The target is the antitoxin Xre/MbcA/ParS-like toxin-binding domain-containing protein from Dyella.

Target sequence: MSNSLLLRILALAERIEPDREAIWEWFFRTPISPYGRTAYELGQDGEGDAVIAFLERAIEASNTSHLDVIPAQAGIL

Starting minibinder sequence: DSPLGLSPEQEREFRKKLRKNVRVAIEILDEVERKIENGDDEEEIIELLDIVIFLLTITLISFLVLVRRNQ

Folding the sequences together gives this model.
Amino acid sequence: MSNSLLLRILALAERIEPDREAIWEWFFRTPISPYGRTAYELGQDGEGDAVIAFLERAIEASNTSHLDVIPAQAGIL
Amino acid sequence: DSPLGLSPEQEREFRKKLRKNVRVAIEILDEVERKIENGDDEEEIIELLDIVIFLLTITLISFLVLVRRNQ
Repeated sequence: MSNSLLLRILALAERIEPDREAIWEWFFRTPISPYGRTAYELGQDGEGDAVIAFLERAIEASNTSHLDVIPAQAGIL
Repeated sequence: DSPLGLSPEQEREFRKKLRKNVRVAIEILDEVERKIENGDDEEEIIELLDIVIFLLTITLISFLVLVRRNQ
């Protein structure tokens, strides 16, 4: 995957988790799709936009947490 | 290396972040429960579960890193 994609993924993930060690373990080892592919594998397979979209949804959920989780009218929020 | 850069204030902020990530995961799981009962779109449910897995994974790994640093 490109360096610019990697840096963008890291920047998004750090909005939720500033600890780089946790991000790297998730990035390399945790499947995030119905097909069991990690963020690393998705980026290598040319599906880095799916990783970006996933992280953007997680950030939005984190920003709206507590009492008012936004209903999923167009996706996960 | 023993202090590991975590003051008492830094540890409080770290634990606050972990609690927030857990709370967000709980809120998403509550929504998943409702969607399962309503028979909502399975792909949407899976996407929500992926976010929960992400949050719980970073929570677990962050805690394990903290424990390792204190050894």

Every structure here is predicted, and every binding outcome is inferred from those structures, not measured.

## Design 1

What does p.Lys17Met/p.Glu47Asp/p.Ile58Gln do to the starting binder?

Prediction: The mutations are predicted to destabilize the complex. Originally, binder Lys17 in helix 1 forms a salt bridge with target Glu17, while in helix 2 Ile58 rests against that same glutamate and Glu47 grazes target Arg57. The mutant cannot be placed reliably, and no single mutation can be blamed. The starting binder remains the template, the best design so far.

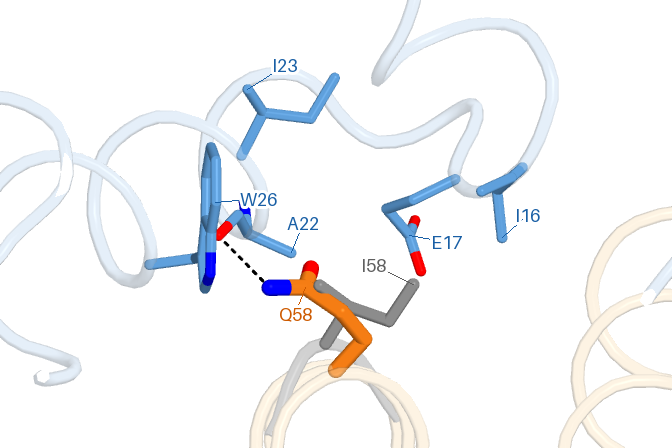
The p.Ile58Gln site, with the old side chain in gray, the new one in orange, and target Ile16, Glu17, Ala22, Ile23 and Trp26 in blue. Throughout, dashed lines are the polar contacts of just the one model drawn; the text goes by what most predictions agree on, which may be fewer bonds.

## Design 2

How does the helix 1 combination p.Lys20Gly/p.Val24Phe/p.Glu27Arg fare?

Prediction: A less stable complex is expected, so the template stays. In it, binder Lys20 brushes target Ser62, Val24 sits against target Ala61 and Ser62, and Glu27 hydrogen-bonds to the backbone of target His66. The new binding arrangement is uncertain. Glycine may weaken the helix, or the added bulk and reversed charge may fit poorly.

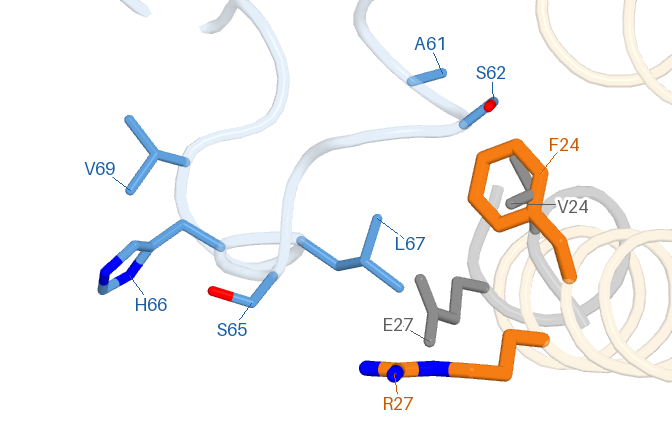
Binder p.Val24Phe/p.Glu27Arg near target Ala61, Ser62, Ser65 and His66.

## Design 3

What follows from p.Lys20Arg/p.Glu27Asp/p.Glu47Thr?

Prediction: This set is predicted to stabilize the complex greatly, and the design becomes the template. Binder Asp27 hydrogen-bonds to target Ser65, where the longer glutamate reached the His66 backbone. Arg20 and Thr47 only skim target Ile16 and Arg57, respectively. The binder also shifts: its Ile28 meets target Ala61, its Ile53 meets Ser33, and its Asp50 trades Ile32 for Pro34. This reseating may explain the gain, but no mutation can be credited alone.

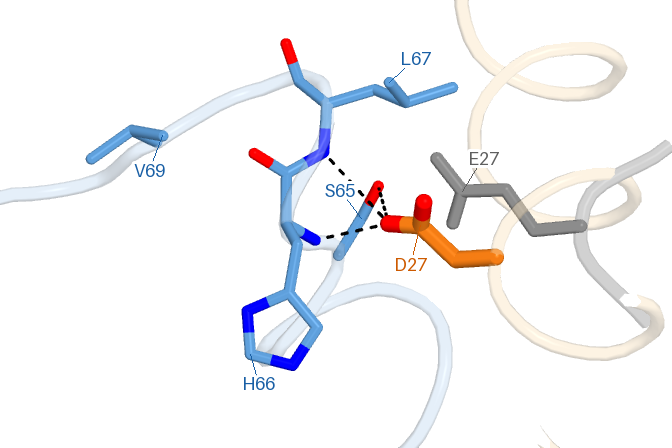
Binder p.Glu27Asp beside target Ser65, His66, Leu67 and Val69.

## Design 4

Does p.Ile58Leu in helix 2 make a difference?

Prediction: Modelled stability is about the same, and the template keeps Ile58. Both isomers lie against target Glu17 and Trp26, and leucine also reaches target Ile23. The site seems to accept either hydrophobic shape.

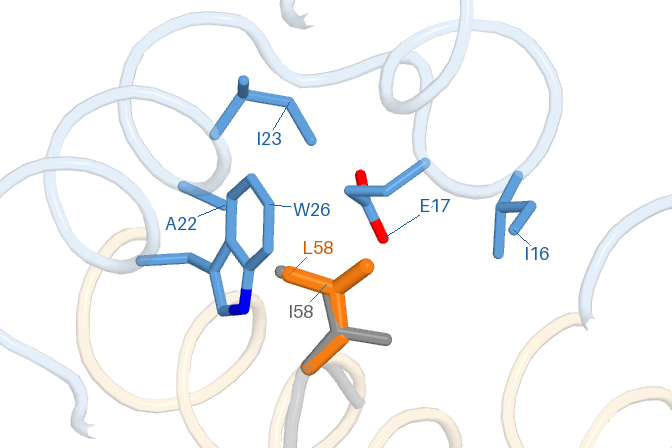
Binder p.Ile58Leu among target Ile16, Glu17, Ala22, Ile23 and Trp26.

## Design 5

What is the effect of p.Lys17Arg/p.Asp27Tyr/p.Leu66Lys?

Prediction: Together they are predicted to destabilize the complex, and none is kept. In helix 1, binder Arg17 touches target Pro18 but lacks lysine's salt bridge to target Glu17, and Tyr27 gives up the hydrogen bond to target Ser65. In helix 2, Lys66 pairs with target Asp19, where leucine had no lasting contact. The losses, which extend to target Ser33 and Pro34, may outweigh the gains.

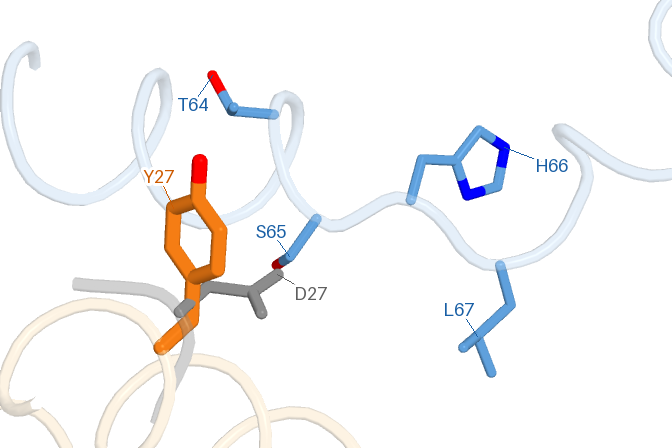
Binder p.Asp27Tyr with target Thr64, Ser65, His66 and Leu67.

## Design 6

How does the complex respond to p.Asp50Ala in helix 2?

Prediction: Alanine is predicted to stabilize the complex and joins the template. Binder Asp50 hydrogen-bonds to target Ser33 and touches Pro34, whereas Ala50 drops that bond and nestles against target Pro34 and Phe54. A small, helix-friendly, nonpolar residue probably suits these rings better than a carboxylate, which is costly to remove from water.

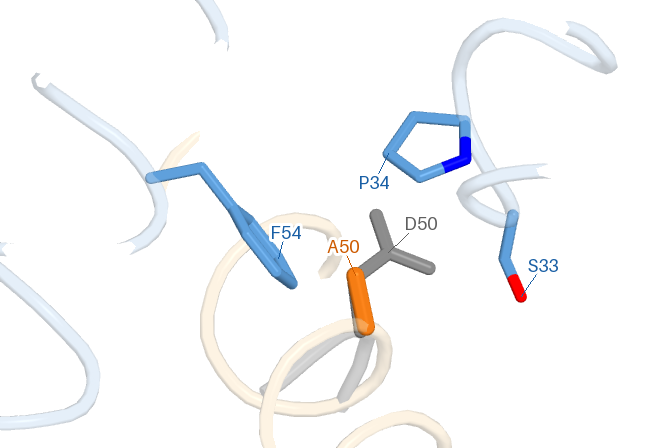
Binder p.Asp50Ala facing target Ser33, Pro34 and Phe54.

## Design 7

What happens when p.Leu48Gly removes a helix 2 side chain?

Prediction: No appreciable change in stability is predicted, and Leu48 stays. This binder leucine only grazes target Arg57, and glycine makes no lasting contact. The salt bridge from binder Glu44 to target Arg57 also disappears, suggesting that it contributes little.

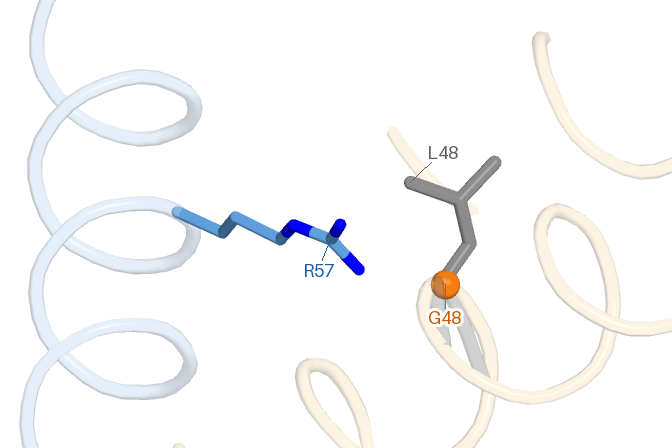
Binder p.Leu48Gly near target Arg57.

## Design 8

What does p.Val24Ile do in helix 1?

Prediction: The mutation is predicted to be roughly neutral and is not adopted. Binder Val24 touches target Ala61, Ser62 and Ser65, while isoleucine keeps only the serines. Elsewhere, binder Ile58 gains target Ala22, and binder Ser62 loses its hydrogen bond to target Glu17. These changes may offset each other.

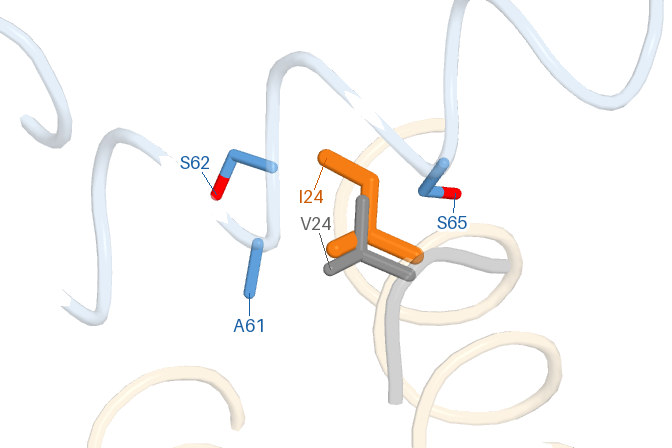
Binder p.Val24Ile with target Ala61, Ser62 and Ser65.

## Design 9

How does p.Ala50Ile compare with the template?

Prediction: Isoleucine is predicted to destabilize the complex, so Ala50 remains. It meets target Pro34 and Phe54 just as alanine does, but farther along helix 2, binder Phe54 loses target Ala58 and binder Ser62 loses its bond to target Glu17. The larger, branched side chain may nudge the helix out of its close fit.

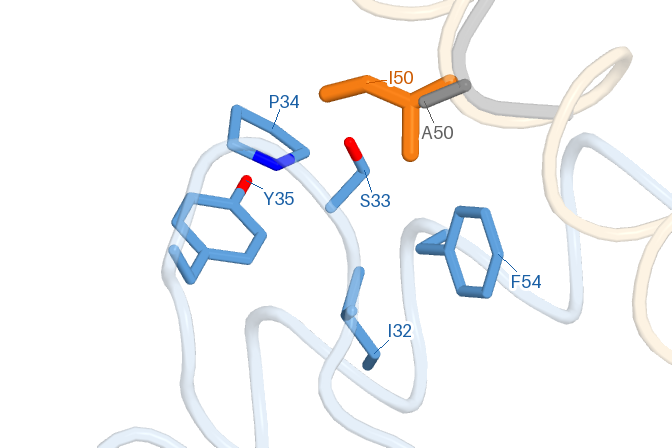
Binder p.Ala50Ile amid target Ile32, Ser33, Pro34, Tyr35 and Phe54.

## Design 10

What comes of p.Phe54Ile in the binder's helix 2?

Prediction: Strong destabilization is predicted, and the template keeps phenylalanine. Its ring spans a hydrophobic pocket formed by target Ile16, Trp26, Phe54, Leu55 and Ala58. Isoleucine retains target Trp26 and Phe54 and adds Ile32, but loses the rest. Despite new contacts elsewhere, hydrophobicity alone seems insufficient without the ring's size and shape.

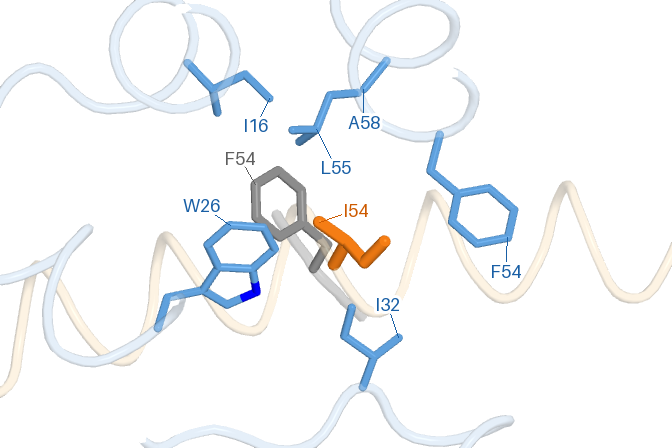
Binder p.Phe54Ile among target Ile16, Trp26, Ile32, Phe54, Leu55 and Ala58.

## Design 11

Does p.Arg23Ile in helix 1 alter stability?

Prediction: The complex is expected to be about as stable as before, leaving the template unchanged. Binder Arg23 just brushes target Ser65, while isoleucine leans on target Leu67. That nonpolar contact may be too peripheral to matter.

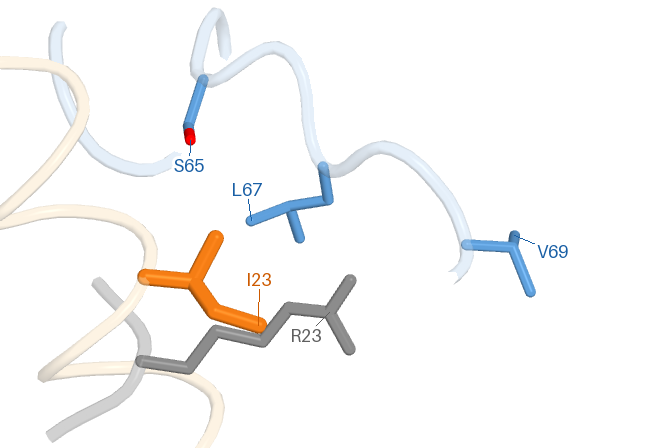
Binder p.Arg23Ile near target Ser65, Leu67 and Val69.

## Design 12

What if p.Arg20Lys restores a starting residue in helix 1?

Prediction: Computed stability hardly moves, and Arg20 is retained. Arginine lightly touches target Ser62 and Asn63, and lysine is similarly loose against target Ser62 and Leu67. This suggests that the gain in design 3 does not depend on arginine here.

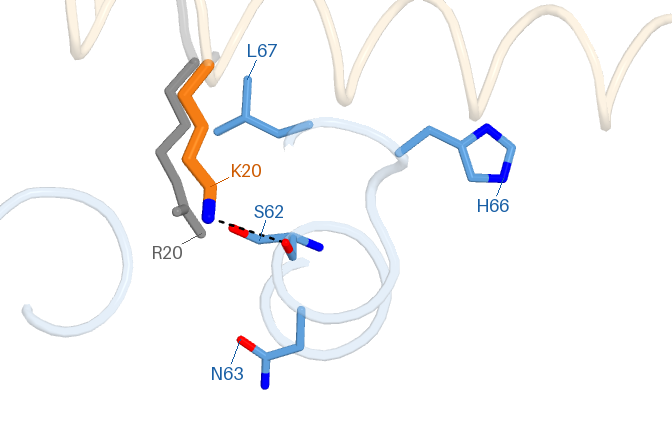
Binder p.Arg20Lys with target Ser62, Asn63, His66 and Leu67.

## Design 13

What is the outcome of p.Ala50Pro in helix 2?

Prediction: Proline is predicted to destabilize the complex and is set aside. It keeps alanine's contact with target Pro34 but loses target Phe54, and binder Glu44 no longer pairs with target Arg57. Lacking a backbone amide hydrogen, proline may distort the helix.

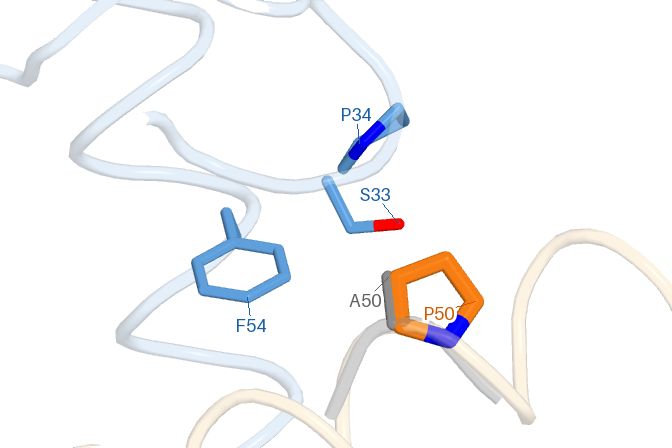
Binder p.Ala50Pro beside target Ser33, Pro34 and Phe54.

## Design 14

How does p.Arg23Leu in helix 1 fare?

Prediction: It is predicted neither to stabilize nor to destabilize the complex appreciably, so Arg23 stays. Leucine exchanges a faint contact with target Ser65 for one with Leu67, and binder Ile58 picks up target Ala22. Position 23 appears to tolerate both charged and nonpolar side chains.

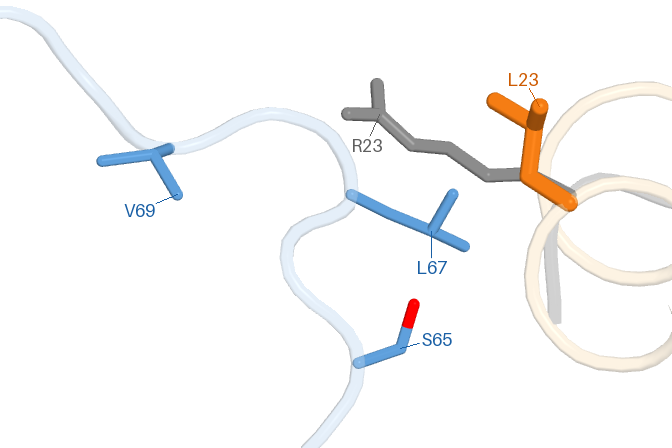
Binder p.Arg23Leu alongside target Ser65, Leu67 and Val69.

## Design 15

What does p.Leu55Asn in the binder's helix 2 do?

Prediction: The complex is predicted to be destabilized, and leucine is kept. Binder Leu55 only skims target Ile16 and Ser62, and asparagine still skims Ile16, so direct contacts explain little. Binder Ser62 loses its bond to target Glu17, although binder Arg20 and Arg68 gain polar links to target Ser62 and Glu25, respectively. Asparagine, polar and a poor helix former, may unsettle the binder's own packing.

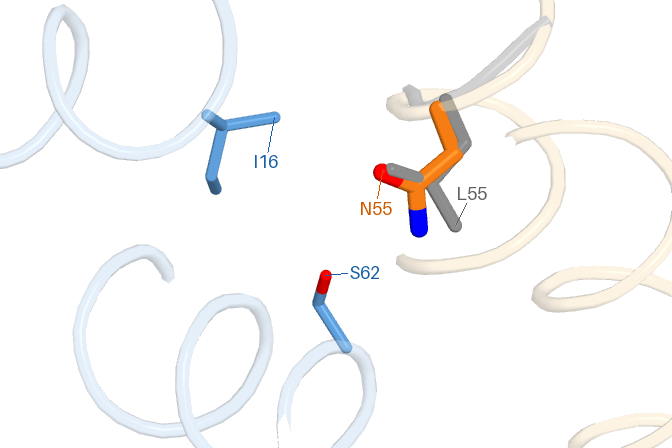
Binder p.Leu55Asn near target Ile16 and Ser62.

## Design 16

What results from p.Arg20Asn in helix 1?

Prediction: Stability is predicted to stay level, and the template is unchanged. Asparagine hydrogen-bonds to target His66 and rests against it, replacing arginine's glancing contacts with target Ser62 and Asn63. A bond at this edge may be worth little more than one to water.

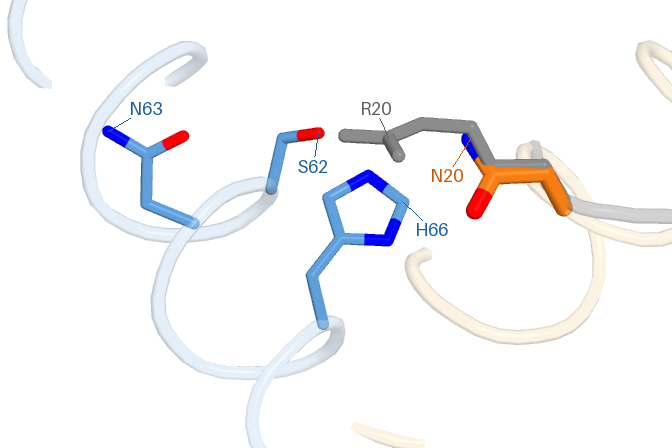
Binder p.Arg20Asn with target Ser62, Asn63 and His66.

## Design 17

How does p.Arg20Glu/p.Phe54Ser/p.Ile61Glu affect the complex?

Prediction: The combination is predicted to destabilize it severely and is not carried forward. The binder sits differently, with Ser54 hydrogen-bonding to target Asn3 instead of filling the hydrophobic pocket. Binder Ile61 lay against target Ala22, Glu25 and Trp26, but neither new glutamate holds a contact. Losing nonpolar surface on helix 2 is a likely cause, perhaps with repulsion between binder Glu61 and target Glu25, though the effects cannot be separated.

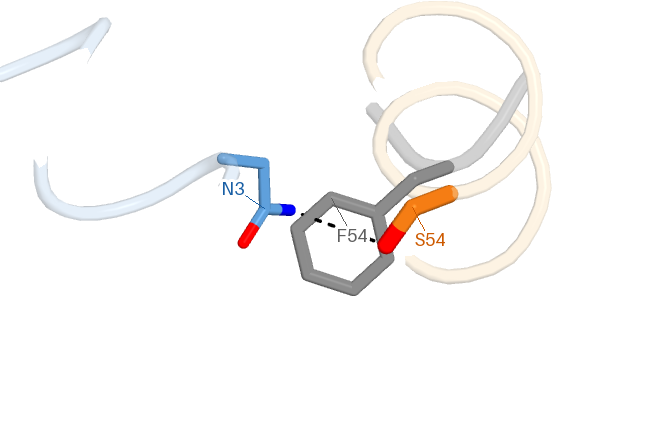
Binder p.Phe54Ser and target Asn3, with the old binder overlaid on the new pose.

## What the predictions favor

The best overall is design 6, which carries p.Lys20Arg/p.Glu27Asp/p.Glu47Thr/p.Asp50Ala. Its interface is confidently modelled, and its complex is predicted to be far more stable than the starting one.

Final sequence: DSPLGLSPEQEREFRKKLRRNVRVAIDILDEVERKIENGDDEEEIITLLAIVIFLLTITLISFLVLVRRNQ

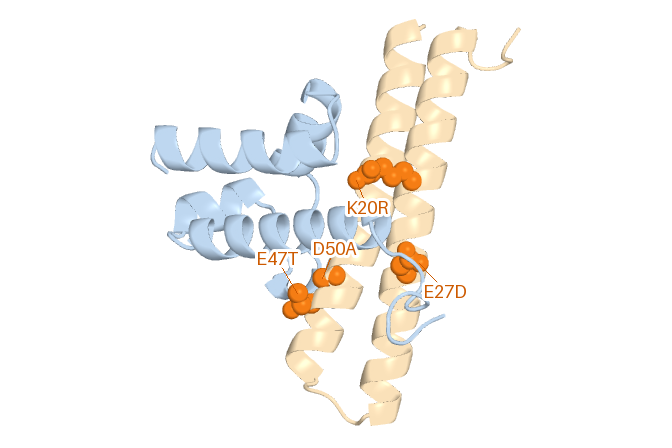
The final complex, with the target in pale blue, the binder in pale orange and side chains that differ from the start as orange spheres.

The predictions favor a nonpolar face on binder helix 2, centered on a large aromatic residue, Phe54, in the pocket around target Trp26. Binder Ile51, Ile53, Ile58, Ile61 and Val65 extend that face, with leucine equally acceptable at 58. Position 50 does best with a small alanine against target Pro34 and Phe54, while Val24 and Ile28 of helix 1 cover the area around target Ala61.

Polar contacts line the rim, though none is tested by mutating that residue alone: binder Lys17 and Ser62 engage target Glu17, binder Asp27 bonds to target Ser65, and binder Arg69 pairs with target Asp19 and Glu21. Binder positions 20, 23 and 48 tolerate the single mutations tried. The predictions argue against aspartate, isoleucine or proline at binder position 50, asparagine at 55 and, above all, a smaller side chain in place of the ring at 54.